Designing a minibinder against a cytochrome c-type biogenesis protein H Ig-like domain

The surface this binder covers is a patch of strands and neighboring loops, where nonpolar side chains mix with positive charges. It belongs to a cytochrome c-type biogenesis protein H Ig-like domain-containing protein from Nitrospirales, and the sequence may be just one domain of it.

Target: MPSLKVFGMGAGIILLGGIASYFGLAHGCSKPPTPGNIAGIIAVDPGLADKVNPSATLFIIARKSDVPFGPPLAVQRIQSPEFPFAYTLSGEDVMRPGTPFQGKITVKAKLDADGTVGTQPGDLEGQYGKNPATVGQTEAVDITLNTLH

Starting binder: SKKEKKKRLRKKVERFFRRFVKAMEDDDDDDEALEEAFEDIMEELGPDDYEIFWDIFLELYFEYLARKARR

Predicted complex (target, then binder):
Amino acid sequence: MPSLKVFGMGAGIILLGGIASYFGLAHGCSKPPTPGNIAGIIAVDPGLADKVNPSATLFIIARKSDVPFGPPLAVQRIQSPEFPFAYTLSGEDVMRPGTPFQGKITVKAKLDADGTVGTQPGDLEGQYGKNPATVGQTEAVDITLNTLH
Amino acid sequence: SKKEKKKRLRKKVERFFRRFVKAMEDDDDDDEALEEAFEDIMEELGPDDYEIFWDIFLELYFEYLARKARR
Repeated sequence: MPSLKVFGMGAGIILLGGIASYFGLAHGCSKPPTPGNIAGIIAVDPGLADKVNPSATLFIIARKSDVPFGPPLAVQRIQSPEFPFAYTLSGEDVMRPGTPFQGKITVKAKLDADGTVGTQPGDLEGQYGKNPATVGQTEAVDITLNTLH
Repeated sequence: SKKEKKKRLRKKVERFFRRFVKAMEDDDDDDEALEEAFEDIMEELGPDDYEIFWDIFLELYFEYLARKARR
């Protein structure tokens, strides 16, 4: 194969450390992992179901786990979601185009009646229980909205 | 006061957000200046301020995206 990944692996191994493992994953015969993605279901704690405003806005927020007080990495906003809500975060959701969507991230969700991101009385919140997630993992990144403000 | 604190933080977030937008829209952006502005702001903030800062930042971000969609 003239486009063998050997050229990419050989040129970048010392500087980029992880490139060889990505090529190794792509070589498998099973369904390839979804690189640059995470996916899951957002659900509402049954005890809070009556607190869901039908016109609320859902925010899905990912942050790099190694920069705990840094900027959000990727975000989505969904108007009037239906629960359980299936979602995917990918490189298309990064706030600054060209930012790599990779590595370990923390994922949380907020449901807000007035469409603001800031926490206010009546907002619901939850996070992935096994944070940090790894971008490209096959395990679902499920979130239960289980905190009422 | 908490209300006065949020007003002060919003002005800081607005200044930082303008630099962030410039970096997004300019091919020849100045990432070093953006990082310096971020570090200066974070040194002034206490731990309780970080979440509020980024919440305001995201509000401005979604407002910006909505304005871009109308153009």

The binder has 71 residues in three helices, with helix 3 supplying most of the interface. All structures and binding effects here are predictions, and none come from measurements. Each mutant carries swaps in the binder and is compared with the incumbent, the best design so far.

Does the K6R, M42L, I56F mutant enhance binding to the target? No, predicted binding is about the same. Binder positions 6 and 56 make no lasting contact before or after, and leucine at 42, in helix 2, grazes the target's F69 just as methionine does. The starting design remains the incumbent.

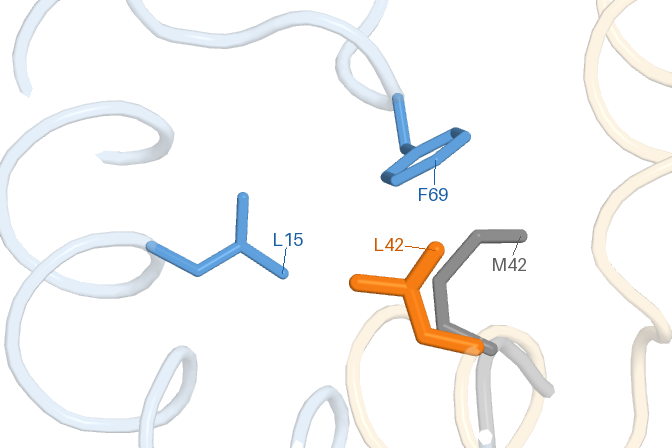
M42L near target L15 and F69, old binder overlaid on the new pose, with the old side chain gray, the new one orange and target residues blue. The close-ups each come from a single predicted structure, whose polar contacts are dashed; the text goes by what most predictions agree on, which may be fewer bonds.

Is the A66E mutant a weaker or stronger partner? Apparently neither, in the model. Alanine in helix 3 has no steady partner, while the longer, negative glutamate forms a salt bridge with the target's R77. The binder's W54 meanwhile loses touch with target R63. A new charge pair need not bring a net gain, and the swap is set aside.

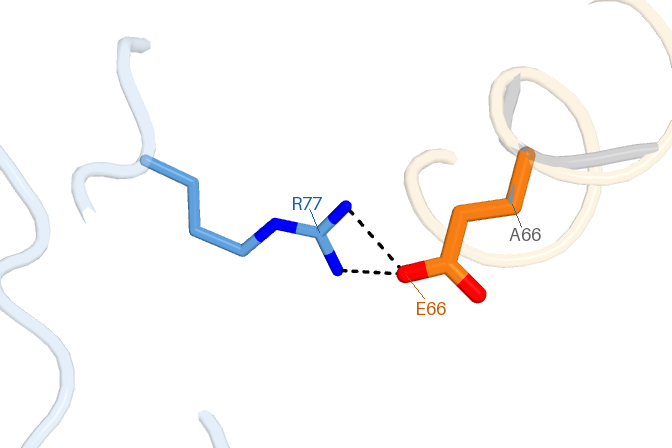
A66E beside target R77, old binder overlaid on the new pose.

Any binding penalty from P47N, I56F and A66E? None is predicted, and no bonus either. The bridge to target R77 appears again, and binder W54 again leaves target R63. Asparagine at binder position 47 only brushes target F69, and position 56 stays out of contact.

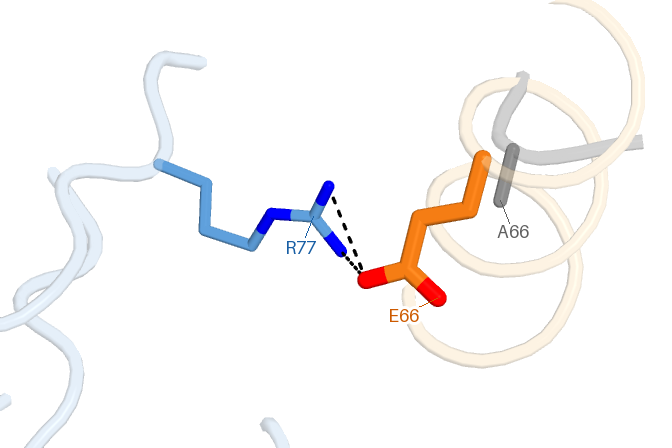
A66E beside target R77.

Does combining K6R, M24I and P47N enhance binding? No, computed binding is essentially unaltered. In helix 1, M24 lies against the target's R96 and P97, whereas the shorter isoleucine keeps only R96. The binder's R6 skims target G118, and its N47 finds no regular partner.

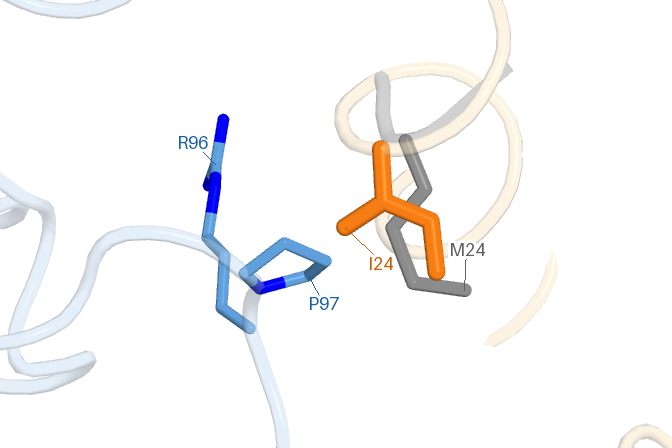
M24I near target R96 and P97, old binder overlaid on the new pose.

Is the F57Y, E59R, Y61D mutant a weaker or stronger partner? Far weaker, the prediction suggests, and the model cannot place it reliably. In the incumbent, F57 rests on target M95, E59 on target V117, and Y61 on target V75 and M95, with a hydrogen bond to the M95 backbone. Putting charged aspartate on that nonpolar patch is a plausible cause, though the added hydroxyl at 57 and the charge reversal at 59 could contribute.

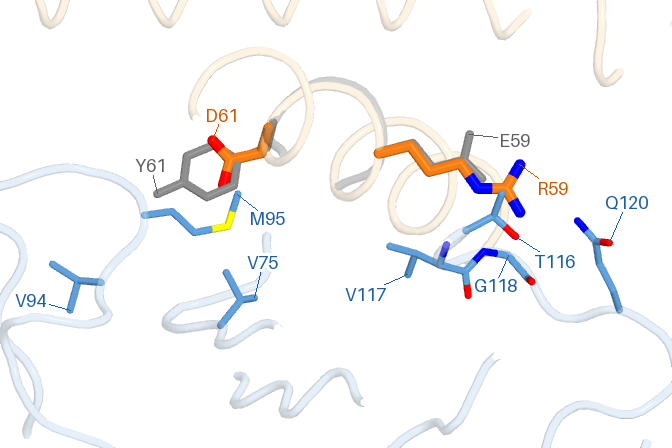
Y61D and E59R overlaid on the earlier pose, near target V75, M95 and V117.

Any penalty from M24Q, L58Q and Y61F? Yes, a large predicted one, with no dependable bound arrangement. The binder's L58 sits at the center of the interface among target I61, P72, V75, M95 and V117, where glutamine's polar amide would probably lack partners. Y61F also removes a hydroxyl, and M24Q makes the contact with target R96 and P97 more polar.

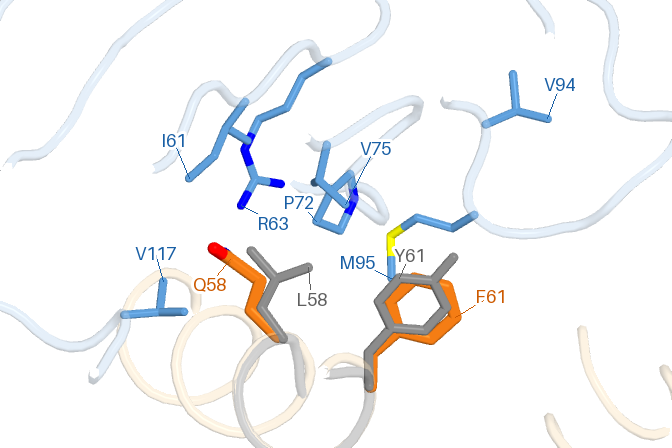
L58Q and Y61F overlaid on the earlier pose, near target I61, P72, V75, M95 and V117.

Does the E51P, L58Q, Y61F mutant enhance binding? No, predicted binding falls sharply, and its placement is again uncertain. The binder's E51 only grazes target K108 and T119, but proline could disturb helix 3. The recurrence of L58Q and Y61F casts suspicion on that pair without separating the two.

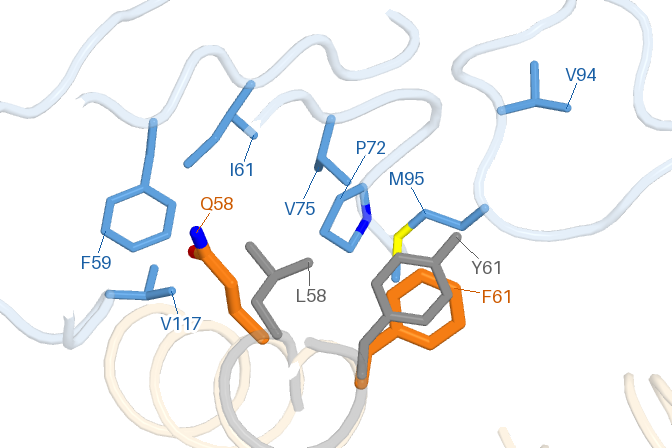
L58Q and Y61F overlaid on the earlier pose, near target F59, I61, V75 and M95.

Is the L58I mutant a weaker or stronger partner? Stronger, by prediction, and it becomes the incumbent. Isoleucine keeps target I61, P72, V75 and V117 but gives up M95. Other contacts rearrange: binder F57 reaches target P72 and binder E51 bridges to target K110, while binder F38 leaves target P71 and binder F62 leaves target V117. Isoleucine is as nonpolar as leucine but branches nearer the backbone, a shape that may seat the helix better.

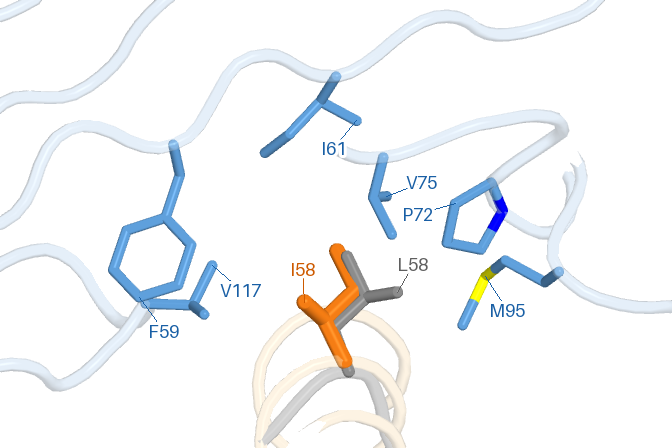
L58I among target I61, P72, V75, M95 and V117, old binder overlaid on the new pose.

Any penalty from W54F? Yes, the model predicts one. The binder's tryptophan lies along target G70, P71 and P72 and hydrogen-bonds to the backbone at F69 and G70. Phenylalanine keeps the packing and adds target R63, but the hydrogen bonds vanish and the binder shifts. This loop seems to prefer the larger ring, whose NH can donate a hydrogen bond.

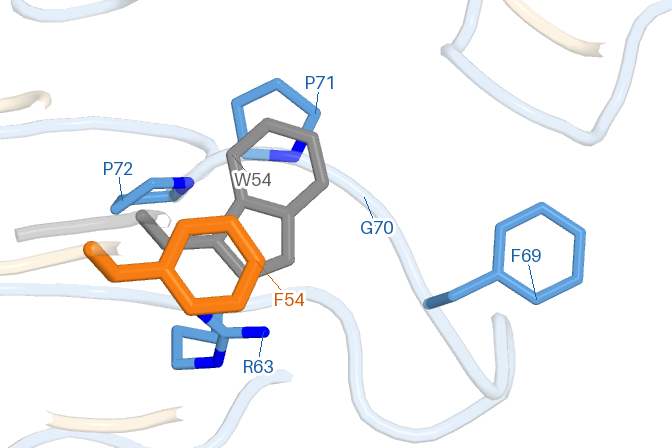
W54F beside target R63, F69, G70, P71 and P72.

Does combining F16Y, D55G and F62Q enhance binding? No, it is predicted to reduce binding greatly, leaving no trustworthy model of the complex. The binder's F16 has no steady contact, but D55 bridges to target K110 and touches V117 and G118, and F62 covers target F59, V75, Q76 and R77. Glycine removes a charge and may loosen the helix, while glutamine removes a broad aromatic face. Either could be costly.

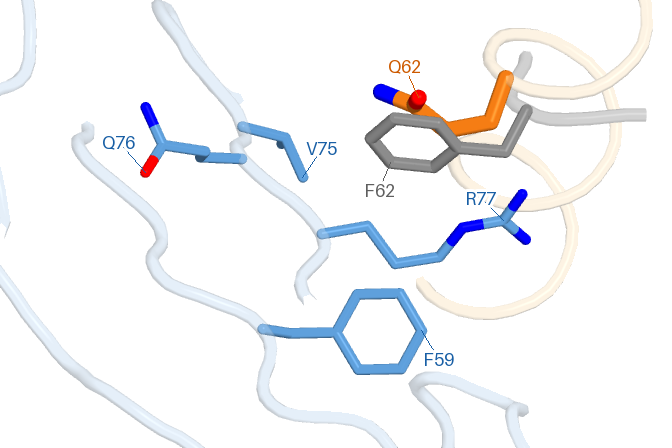
F62Q near target F59, V75, Q76 and R77.

Is the Y50M, D55S, F62S mutant a weaker or stronger partner? Much weaker, it appears, and the model finds no convincing way to dock it. Serine has neither aspartate's charge for target K110 nor phenylalanine's bulk for the target's strands. Y50M also replaces the ring lying on target F69, so the blame cannot be divided.

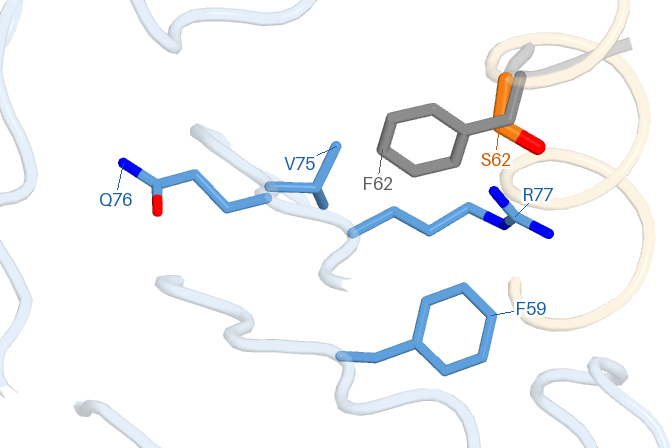
F62S overlaid on the earlier pose, near target F59, V75, Q76 and R77.

Any penalty from A23V, M24I and Y50K? None; the prediction is a bonus, and all three swaps join the incumbent. Valine at 23 settles against target R96, which alanine only skims. The binder's I24 holds target R96 and P97, and its K50 still lies on target F69, presumably through lysine's hydrocarbon stem. Binder F38 regains target P71 and binder P47 meets target F69, although the E51 salt bridge and the binder's hydrogen bonds to target G70 and M95 disappear. Fuller packing may explain the gain, but no swap is isolated, and M24I is also part of an earlier neutral mutant.

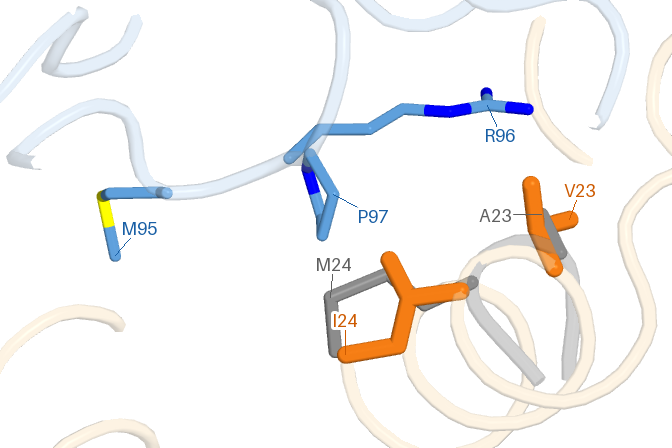
M24I and A23V beside target M95, R96 and P97.

Does the F16L, I24A, E43L mutant enhance binding? No, computed binding drops steeply. Alanine at 24 loses target R96 and hardly reaches P97, leucine at 16 loses the contact that phenylalanine now makes with target F23, and position 43 stays clear of the target. The binder shifts, bringing its E51 near the like-charged target E125. Smaller side chains in helix 1 may leave it poorly supported.

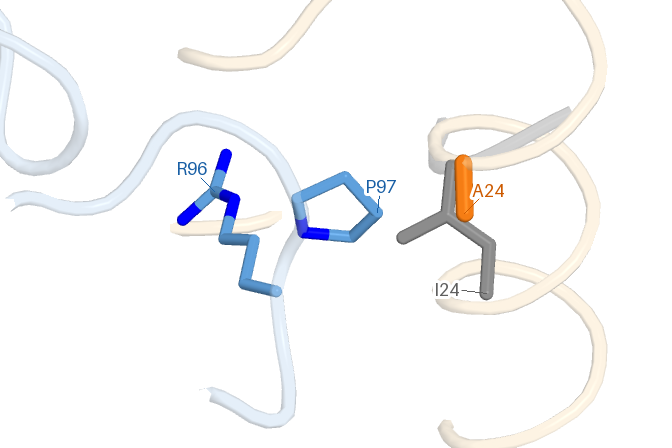
I24A near target R96 and P97.

Is the K12D, V13A, A66E mutant a weaker or stronger partner? Stronger, in the model, and it takes over as the incumbent. The only new contact is the binder's E66 lying against target R77 in a salt bridge, as positions 12 and 13 in helix 1 stay off the target. Yet A66E alone is neutral in the starting design. The bridge may count for more in this background, or the other swaps may act indirectly; the contacts do not settle it.

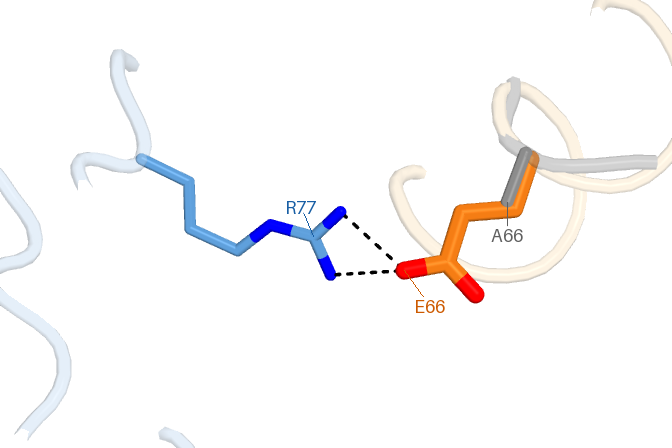
A66E paired with target R77.

Any penalty from P47I, E51D and Y61S? Yes, a heavy one is predicted, and the binder's position becomes unreliable. In the incumbent, P47 touches target F69, E51 has no steady partner, and Y61 covers target V75 and M95. Serine would leave that nonpolar patch largely bare, which may matter most, though replacing the proline could also alter helix 3.

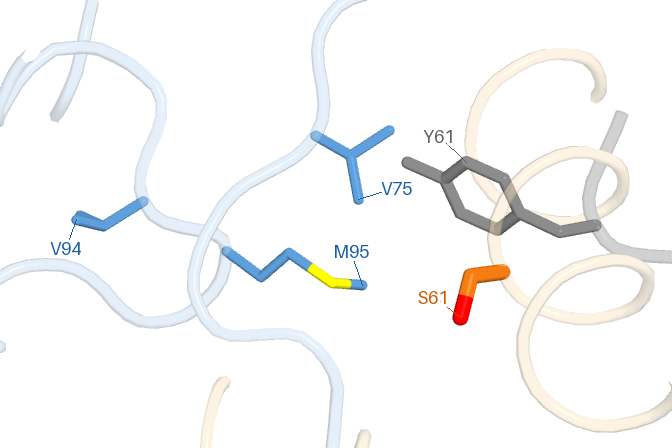
Y61S near target V75, V94 and M95.

Does the F38M mutant enhance binding? No, predicted binding hardly changes, and the incumbent stays. Methionine in helix 2 rests on target P71 just as phenylalanine does, suggesting that this contact does not need an aromatic ring.

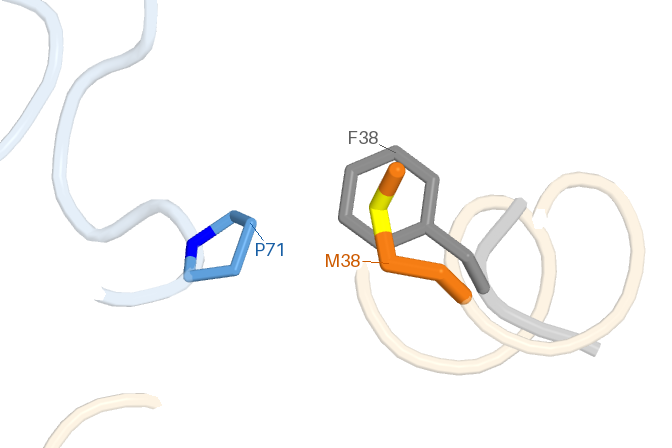
F38M beside target P71.

Is the L34E mutant a weaker or stronger partner? Weaker, the model suggests. Leucine in helix 2 only grazes target R96, and glutamate makes no lasting contact despite its opposite charge. The binder shifts: its W54 regains a hydrogen bond to target G70, but its D31 loses a salt bridge to target R96, and its F38 and F57 leave target P71 and P72. Leucine may help hold the helices in position.

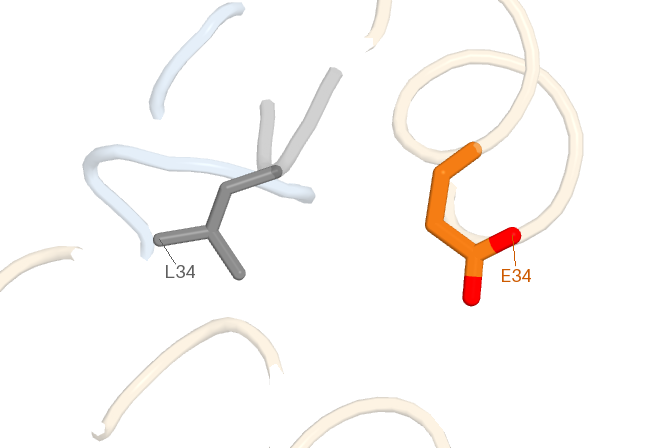
L34E, old binder overlaid on the new pose, with no target residue close enough to draw.

Any penalty from P47F, W54S and E59I? Yes, a large computed penalty. Phenylalanine at 47 keeps target F69. Serine at 54 hydrogen-bonds to the target's G70 backbone but loses tryptophan's packing along the loop. Isoleucine at 59 still touches target T116 and V117 but lacks glutamate's hydrogen bonds to the V117 and G118 backbone. Binder I58 also loses target V75 and V117, so the damage seems to spread into the center of the interface.

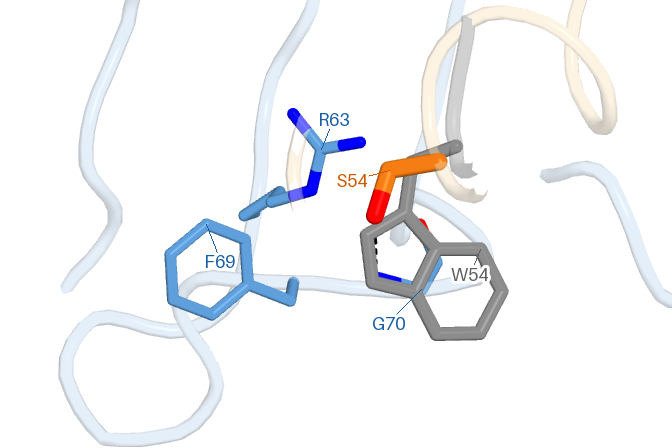
W54S near target R63, F69 and G70, old binder overlaid on the new pose.

Does the D55V, I58L, F62E mutant enhance binding? No, predicted binding is far weaker, with no credible docked structure. Valine cannot bridge to target K110, and glutamate replaces the ring covering target F59 and V75 with a charge, a poor trade perhaps even beside R77. Leucine at 58 is tolerated in the starting design, so the other two swaps are the likelier causes.

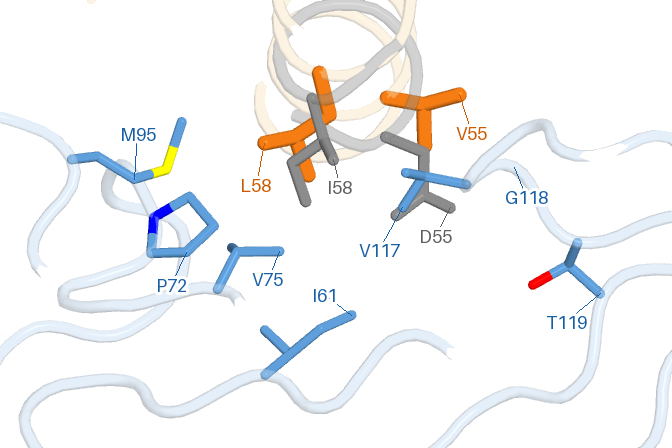
I58L and D55V near target I61, P72, V75, V117 and G118.

The best design overall carries K12D, V13A, A23V, M24I, Y50K, L58I and A66E. It is predicted to bind far better than the start, and its modelled interface is a confident one.

Final binder: SKKEKKKRLRKDAERFFRRFVKVIEDDDDDDEALEEAFEDIMEELGPDDKEIFWDIFIELYFEYLERKARR

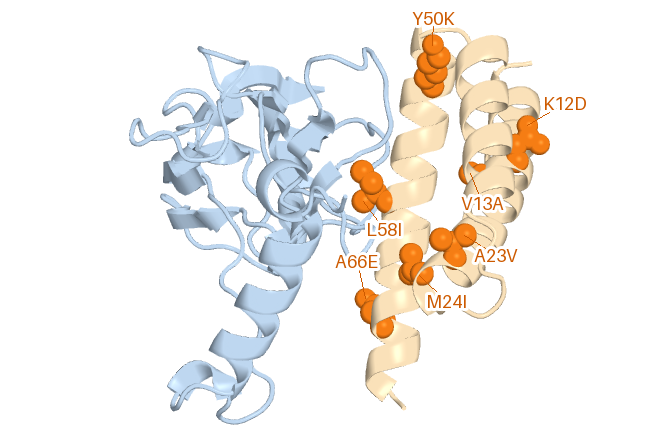
The whole final complex, with the target pale blue, the binder pale orange and side chains that differ from the start as orange spheres.

The predictions favor a nonpolar face on helix 3. Binder position 58 does best with isoleucine against target I61, P72, V75 and V117, and position 54 with tryptophan along the target's loop from F69 to P72. Aromatic rings at binder 57, 61 and 62 cover the surface around target M95, V75 and F59, though the evidence for them comes from combined swaps.

Around that core, the favored design pairs binder D31, D55 and E66 with target R96, K110 and R77, respectively, and uses binder E59 to hydrogen-bond to the target's backbone. It keeps nonpolar bulk at binder 20, 23 and 24 near target R96, leucine at 34, and either phenylalanine or methionine at 38. The predictions argue against small or polar replacements in the core, against charge at binder 34, and against counting on an added salt bridge alone to strengthen binding.